# Tuning a minibinder against a bacterial carbonic anhydrase

The target, a bacterial carbonic anhydrase: MANGQHPFAIILGCSDSRVPPEVVFDQGLGDLFVVRVAGNIAEPATLASIEYAAEHIGVGLVVVLGHSRCGAVDAALKGGDAPGHIAALVTAIAPAVEQTRDQPGDRLDNAVKANAELVAEQLRTSDPLLSHLVQDGKLRIVAARYDLDSGKVDVLPSRSN

The starting binder, 63 residues long: RERYERLAEKLKGANENTAVLIGLVLEAFGDDDEDEIIDLFRRAGMSDETLERVRRDLRAFRR

Structure prediction before any mutation:
């Protein structure tokens, strides 16, 4: 334990207290490398943590785990001025809100899914480390959504351009 | 090899989310195709409902 960890997956999840990845996936100590931030967004510290796990620990799978009724996504959807550094979360999520503006159905859930998919794509294309690991077949990155009511995780399809 | 045995041990009594996660790892790095992964999970005792969820999510992962 003290000389190294051996997680089998990297989880980029939300800080929402209802979505602890170890509980969601029923995993124990050392099983998952977990990065959490409100809105499961990509930012420099998040990218650095994932790069560390992928490059130095050698973990080959990243799951970007969004969740139903995410408060950060809801804040971005509602708009308006966010105080302090909360504005950074809203700014990071805004592209997902814009992408789903005209989609029918549940606006919040549409944005939740789009945000997880966009973050996964941001990770896949992050130069120079993550993009090269993905291109070399050493890293796979997937988006997923946890439903707070059912407790179930669904994998979201890859977004391609 | 050690990862495969570790993951196979986790299938015993696994919930549906665990099954999905293990399935993603096996699809990404294992030598087994979808049917082989599903057969492994079936032999581990997973319900038909769970197997259909895992199959659906593996297909989404490939896209």
């Amino acid at each position: 334990m003290a000389n190294g960890q051996h997680p089998f997956a990297i989880i980029l999840g939300c800080s929402d207290s209802r979505v602890p990845p170890e509980v969601v996936f029923d995993q124990g100590l050392g099983d998952l490398f977990v990065v959490r931030v409100a809105g499961n967004i990509a930012e420099p510290a998040t990218l650095a943590s994932i790069e560390y796990a992928a490059e130095h620990i050698g973990v080959g799978l990243v799951v970007v785990l969004g969740h139903s009724r995410c408060g950060a996504v809801d804040a971005a959807l509602k708009g308006g001025d966010a105080p302090g550094h909360i504005a950074a979360l809203v700014t990071a999520i805004a592209p997902a809100v814009e992408q789903t503006r005209d989609q029918p159905g549940d606006r919040l859930d549409n944005a939740v899914k789009a945000n997880a998919e966009l973050v996964a794509e941001q990770l896949r294309t992050s130069d120079p480390l993550l993009s090269h690991l993905v291109q070399d077949g050493k890293l796979r990155i997937v988006a997923a959504r946890y439903d707070l009511d059912s407790g179930k995780v669904d994998v979201l399809p890859s977004r391609s351009n | 090899r050690e990862r495969y045995e570790r993951l196979a041990e986790k299938l015993k009594g696994a919930n549906e989310n665990t099954a999905v996660l293990i399935g993603l790892v096996l699809e990404a790095f294992g030598d087994d195709d979808e049917d082989e992964i599903i057969d492994l999970f079936r032999r581990a005792g997973m319900s038909d409902e769970t197997l259909e969820r895992v199959r659906r999510d593996l297909r989404a992962f490939r896209r």

Binder helices 1 and 2 lie against the target's F8 and F25, near its polar Q27 and D31. Helix 4 follows the target strand from K152 to V155 and reaches target L61, R140 and V142.

All structures and effects here are computed, not measured. Each step mutates the template, meaning the best design so far, and is compared with it.

## Step 1: K10Y and R63S

Q: After K10Y and R63S, does the binder bind more or less avidly?

A: Less avidly, the prediction suggests. In helix 1, K10 rests on target F8, hydrogen-bonds to Q27 and forms a salt bridge with D31. Uncharged tyrosine only grazes Q27, and binder L7 also leaves F8. Position 63 is peripheral in both forms, so K10Y is the likelier cause.

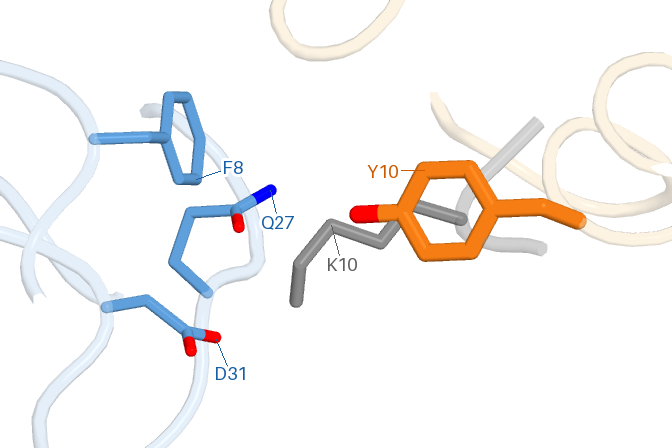
K10Y near target F8, Q27 and D31, with the old side chain gray, the new one orange and target residues blue. Here and below, any dashes link polar atoms that lie close in one sampled model; only those that persist from model to model count as bonds in the text.

## Step 2: L11P, K12P, T18S and F29Y

Q: Could L11P, K12P, T18S and F29Y weaken the interaction?

A: Yes, they are predicted to weaken it greatly. S18 hydrogen-bonds to target Q27, and Y29 to the backbone of target F8 and G60. However, binder L7 and K10 lose F8, and K10 loses its Q27 bond. Consecutive prolines may distort the end of helix 1.

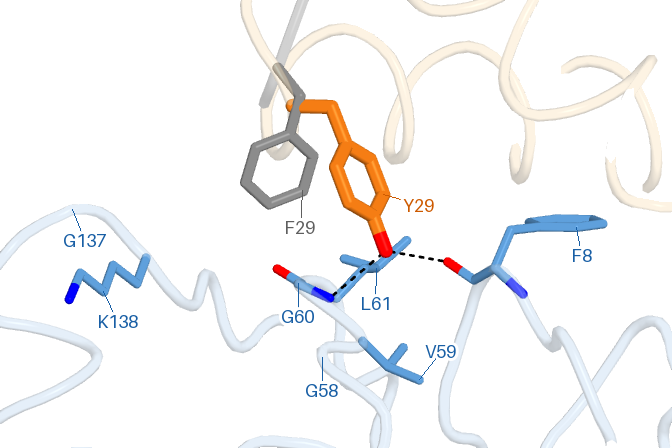
F29Y near target F8, G60 and L61.

## Step 3: E16R and F61Y

Q: Is the E16R/F61Y variant a stronger binder than the template?

A: No, it is predicted to be weaker. In helix 2, position 16 trades a salt bridge with target K152 for one with D154, which binder R56 loses. In helix 4, Y61 keeps target R140 and V142 but leaves L61, perhaps because its hydroxyl suits that greasy spot poorly. Either mutation could be responsible.

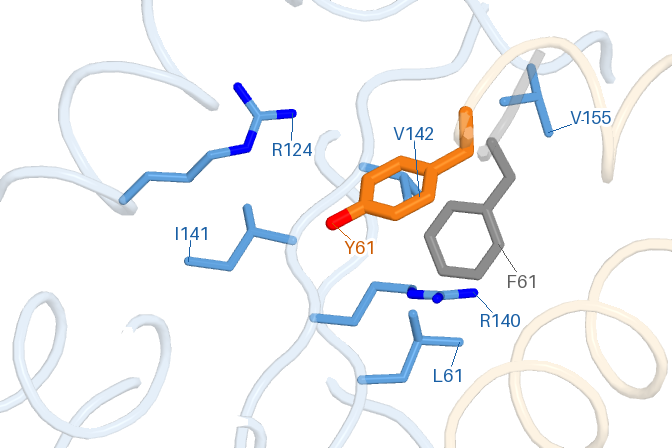
F61Y among target L61, R140 and V142.

## Step 4: T18A and T50I

Q: Relative to the template, is the T18A/T50I variant a tighter or a looser binder?

A: Neither; predicted affinity is about the same, and the template stays. Alanine cannot make T18's hydrogen bond to the backbone of target F25, which suggests that bond is dispensable. Position 50 has no lasting contact with the target either way.

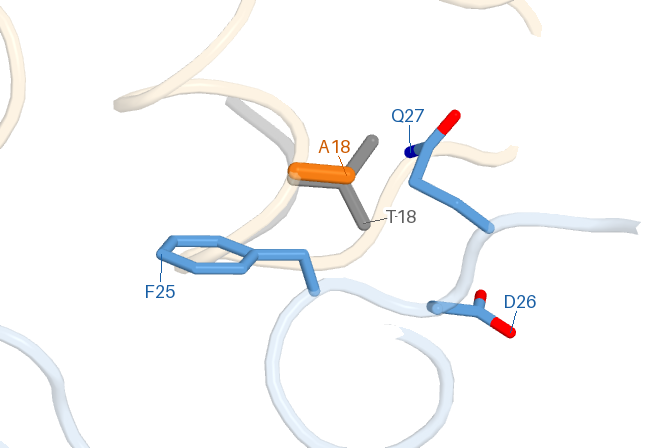
T18A beside target F25, D26 and Q27.

## Step 5: N15S and D57N

Q: After N15S and D57N, does the binder bind more or less avidly?

A: More avidly, by prediction, and this variant becomes the template. In helix 4, D57 sits close to another negative charge, target D154. Asparagine removes that pairing while still touching target V155 and hydrogen-bonding to its backbone. Loop position 15 only skims the target, so reduced repulsion is the likelier explanation.

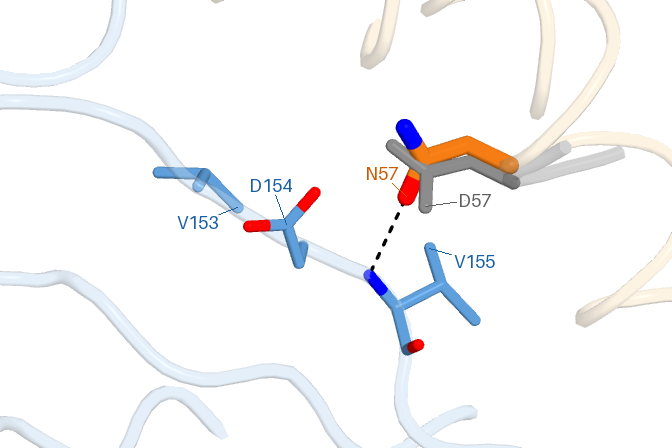
D57N beside target V153, D154 and V155.

## Step 6: R3Y, E16P, L21P and R63E

Q: Could R3Y, E16P, L21P and R63E weaken the interaction?

A: Yes, a large loss is predicted. P16 gives up the salt bridge with target K152. P21 still touches target F8 and F25, but proline lacks the backbone NH a helix needs, so helix 2 probably suffers. Y3 stays clear of the target, and E63's backbone bond to target N161 does not rescue the variant.

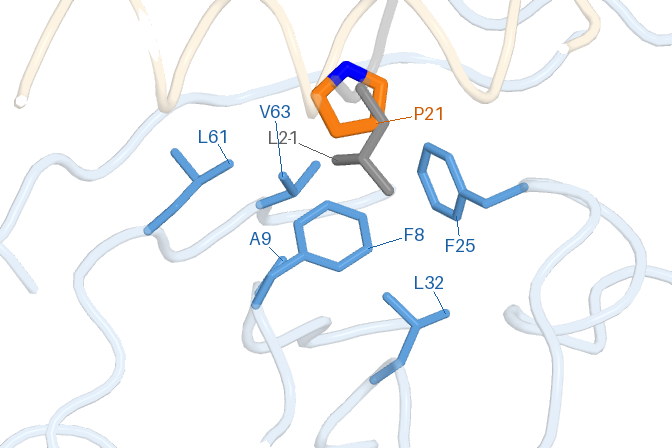
L21P near target F8, F25 and L32.

## Step 7: R3Y, T18P, L24E and F29L

Q: Is the variant with R3Y, T18P, L24E and F29L a stronger binder than the template?

A: No, it is predicted to be far weaker. It cannot be placed reliably on the target, so its contacts are unknown. Plausibly, proline disturbs helix 2, and glutamate brings a charge where L24 meets the hydrophobic target V155.

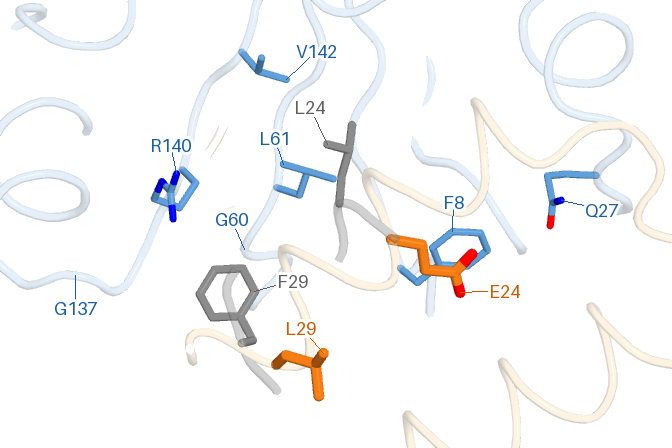
F29L and L24E near target F8, G60, L61 and R140, with the variant laid onto the earlier design's pose.

## Step 8: L21T and A60N

Q: Relative to the template, is the L21T/A60N variant a tighter or a looser binder?

A: Much looser, as modelled. L21 spans target F8 and F25, whereas the shorter, polar threonine reaches only F8. Binder K10 also loses its bond to target Q27. N60 keeps alanine's contacts and adds a backbone bond to target V155, so position 21 is the stronger suspect.

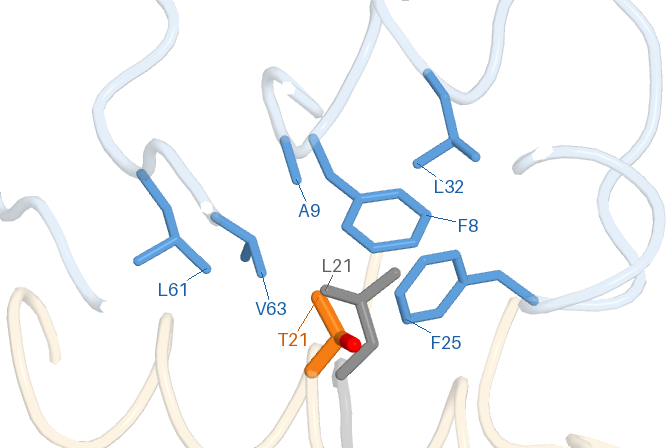
L21T near target F8, F25 and L32.

## Step 9: L7N, L21F, R53Y and N57M

Q: After L7N, L21F, R53Y and N57M, does the binder bind more or less avidly?

A: Far less avidly, the prediction indicates, and no dependable binding position emerges. Phenylalanine may crowd the space L21 fills by target F8 and F25, while methionine's side chain cannot replace N57's bond to target V155. With all four mutated residues at the interface, the blame cannot be assigned.

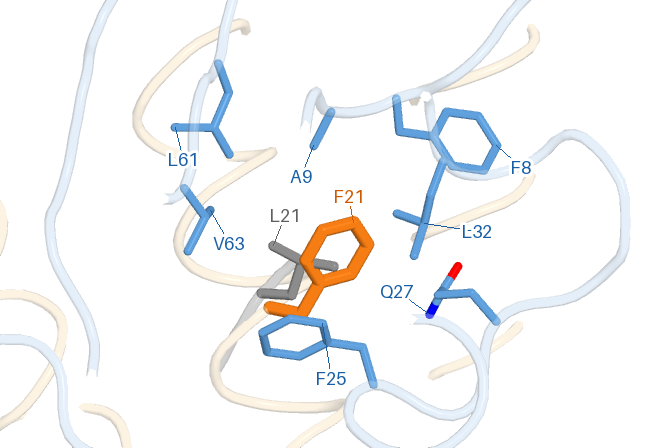
L21F near target F8, F25 and L61.

## Step 10: L7I and K10T

Q: Could L7I and K10T weaken the interaction?

A: Yes, the prediction is that they do. Both helix 1 positions lose touch with target F8. Threonine also drops the salt bridge to target D31 and merely brushes Q27. As in step 1, lysine's reach and charge seem hard to replace.

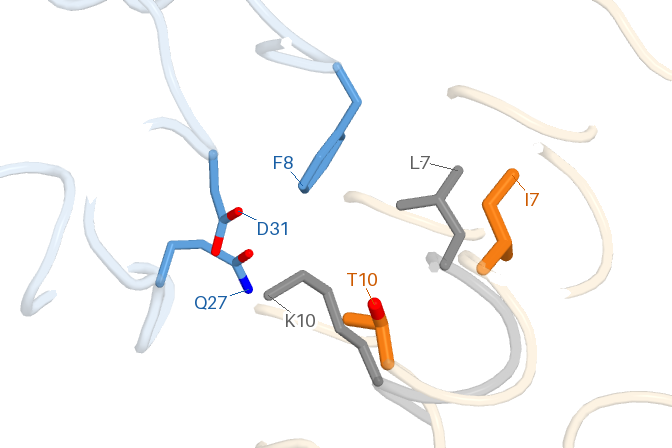
K10T and L7I near target F8, Q27 and D31.

## Step 11: S15A and R53N

Q: Is the S15A/R53N variant a stronger binder than the template?

A: No, it is predicted to be roughly equivalent and is not kept. In helix 4, R53 bonds to target D154 and the V153 backbone but lies near the positive K152. Asparagine gives up attraction and repulsion together, which may cancel. Position 15 still just grazes target D26.

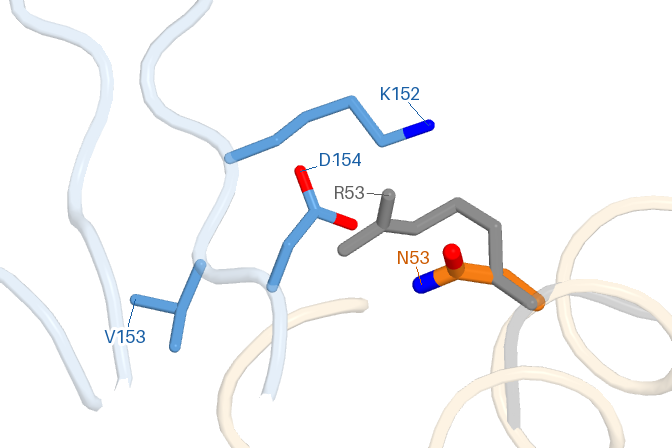
R53N beside target K152, V153 and D154.

## Step 12: K10L, T18V, A28G and F29Y

Q: Relative to the template, is the variant with K10L, T18V, A28G and F29Y a tighter or a looser binder?

A: Looser, by prediction. L10 keeps target F8 but cannot bond to Q27 or D31, suggesting that hydrophobic contact alone is insufficient there. V18 touches target F25 without a hydrogen bond. G28 nearly loses target R140, and Y29 finds no stable partner, perhaps because glycine loosens helix 2.

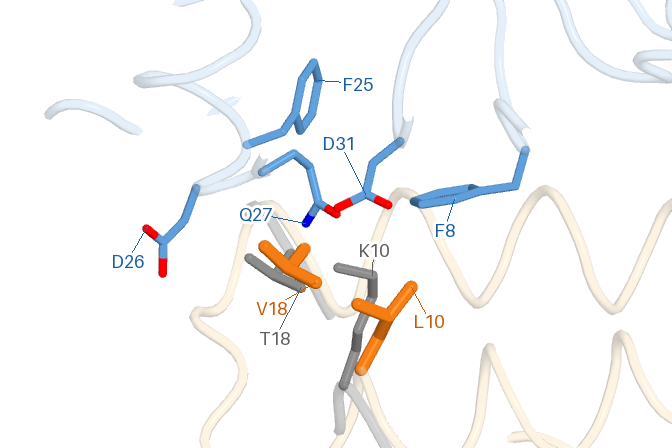
K10L and T18V near target F8, F25, Q27 and D31.

## Step 13: R3I and E16L

Q: After R3I and E16L, does the binder bind more or less avidly?

A: Apparently neither; predicted binding is about unchanged, so the template stands. In helix 1, I3 gains contact with target F8. L16 leans on target K152 in place of a salt bridge. Either the effects offset each other or neither matters much.

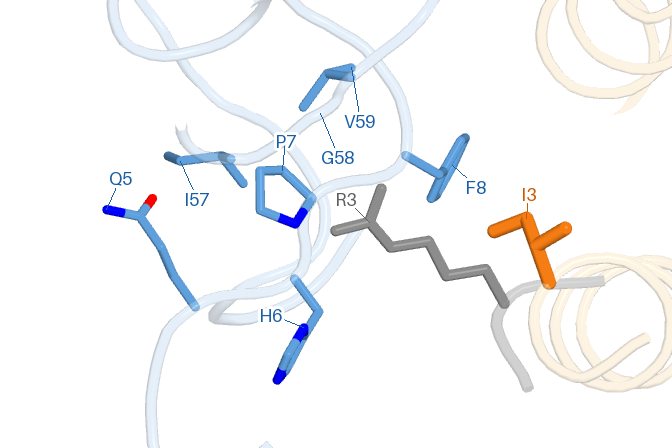
R3I near target P7, F8 and G58.

## Step 14: T18S and A28V

Q: Could T18S and A28V weaken the interaction?

A: Unlikely; they are predicted to strengthen it, and both enter the template. S18 bonds to target Q27 instead of the F25 backbone. Where A28 touches only target R140, the larger valine also reaches G60 and L61, though binder F29 loses its contacts. Since position 18 tolerates alanine, better filling at 28 may matter more.

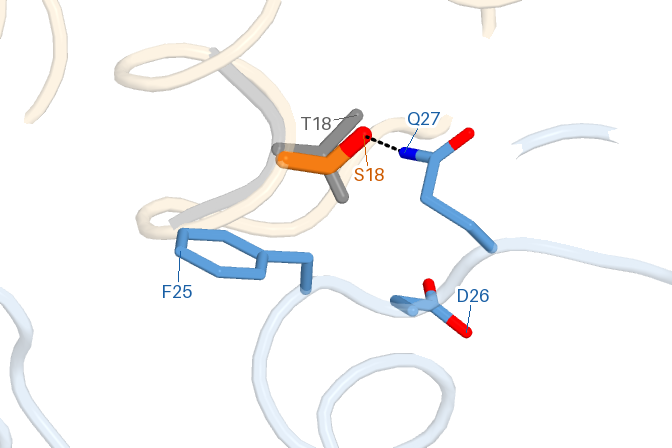
T18S beside target F25, D26 and Q27.

## Step 15: L7W and L24W

Q: Is the L7W/L24W variant a stronger binder than the template?

A: No, it is modelled as far weaker. W7 keeps target F8, and W24 adds target V63 and V142 to V155. Yet binder V28 loses target G60 and L61, and binder R6 loses its salt bridge with target D31. The bulky rings may push neighboring residues off the surface.

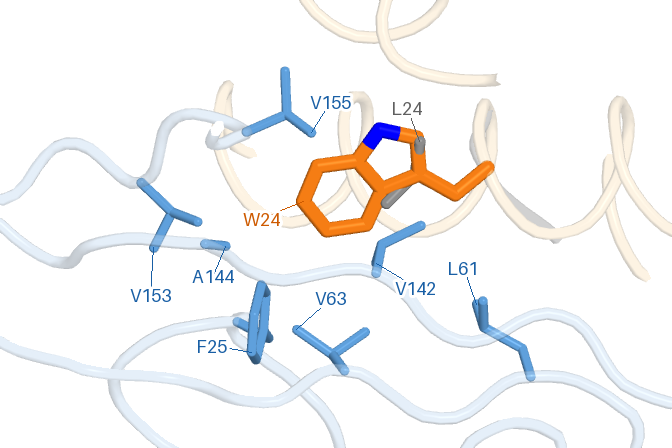
L24W near target V63, V142 and V155.

## Step 16: R1M, V25A, F29Y and A60V

Q: Relative to the template, is the variant with R1M, V25A, F29Y and A60V a tighter or a looser binder?

A: Tighter, as predicted, and all four are kept. V60 extends from target V155 to L156 and P157. Unlike the idle F29, Y29 lies against target F8 and G60 and hydrogen-bonds to their backbones. A25 retains F8 and may leave tyrosine more room, since F29Y accompanies losses in steps 2 and 12, where V25 is present. Binder R3 also engages target F8 and G58, while M1 stays off the interface. No single mutation can be credited.

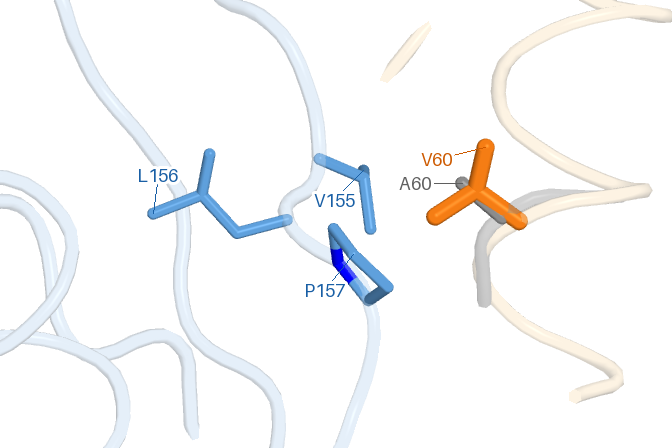
A60V beside target V155, L156 and P157.

## The resulting design

The best design overall: MERYERLAEKLKGASENSAVLIGLALEVYGDDDEDEIIDLFRRAGMSDETLERVRRNLRVFRR

It carries R1M, N15S, T18S, V25A, A28V, F29Y, D57N and A60V. Its modelled interface is confident, and it is predicted to bind far better than the starting binder.

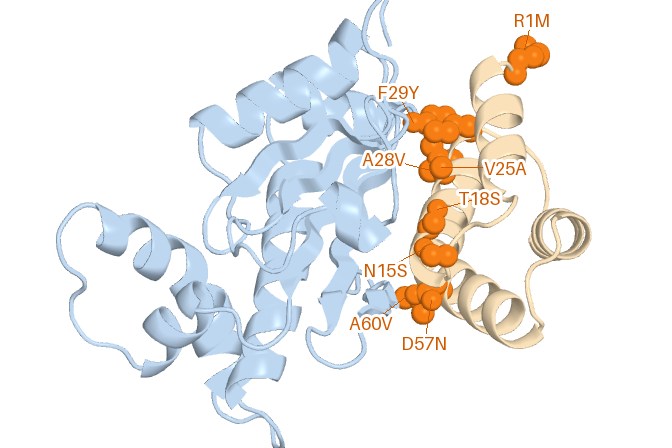
The whole final complex, with the target pale blue, the binder pale orange and side chains that differ from the start as orange spheres.

## What this target wants

The predictions favor moderately sized hydrophobic side chains: binder L7 and L21 against target F8, with L21 also covering F25, and binder L24 against target V155. They also favor valine at binder 28, by target G60 and L61, and at binder 60, by target V155 to P157. Binder F61 covers target L61, R140 and V142. Y29 appears useful in the company of A25 and V28.

Among polar residues, the predictions favor a long, positive side chain at binder 10 for target Q27 and D31, and neutral asparagine at binder 57 beside target D154. Binder N17 bonds to the backbone of target V24, G151 and V153, though it is never varied. Binder positions 15, 16, 18 and 53 tolerate some substitutions.

The predictions disfavor helical prolines, tryptophans at 7 and 24 together, and every replacement tried for K10 or L21. Because mutations always come in groups, each single-position preference remains an inference.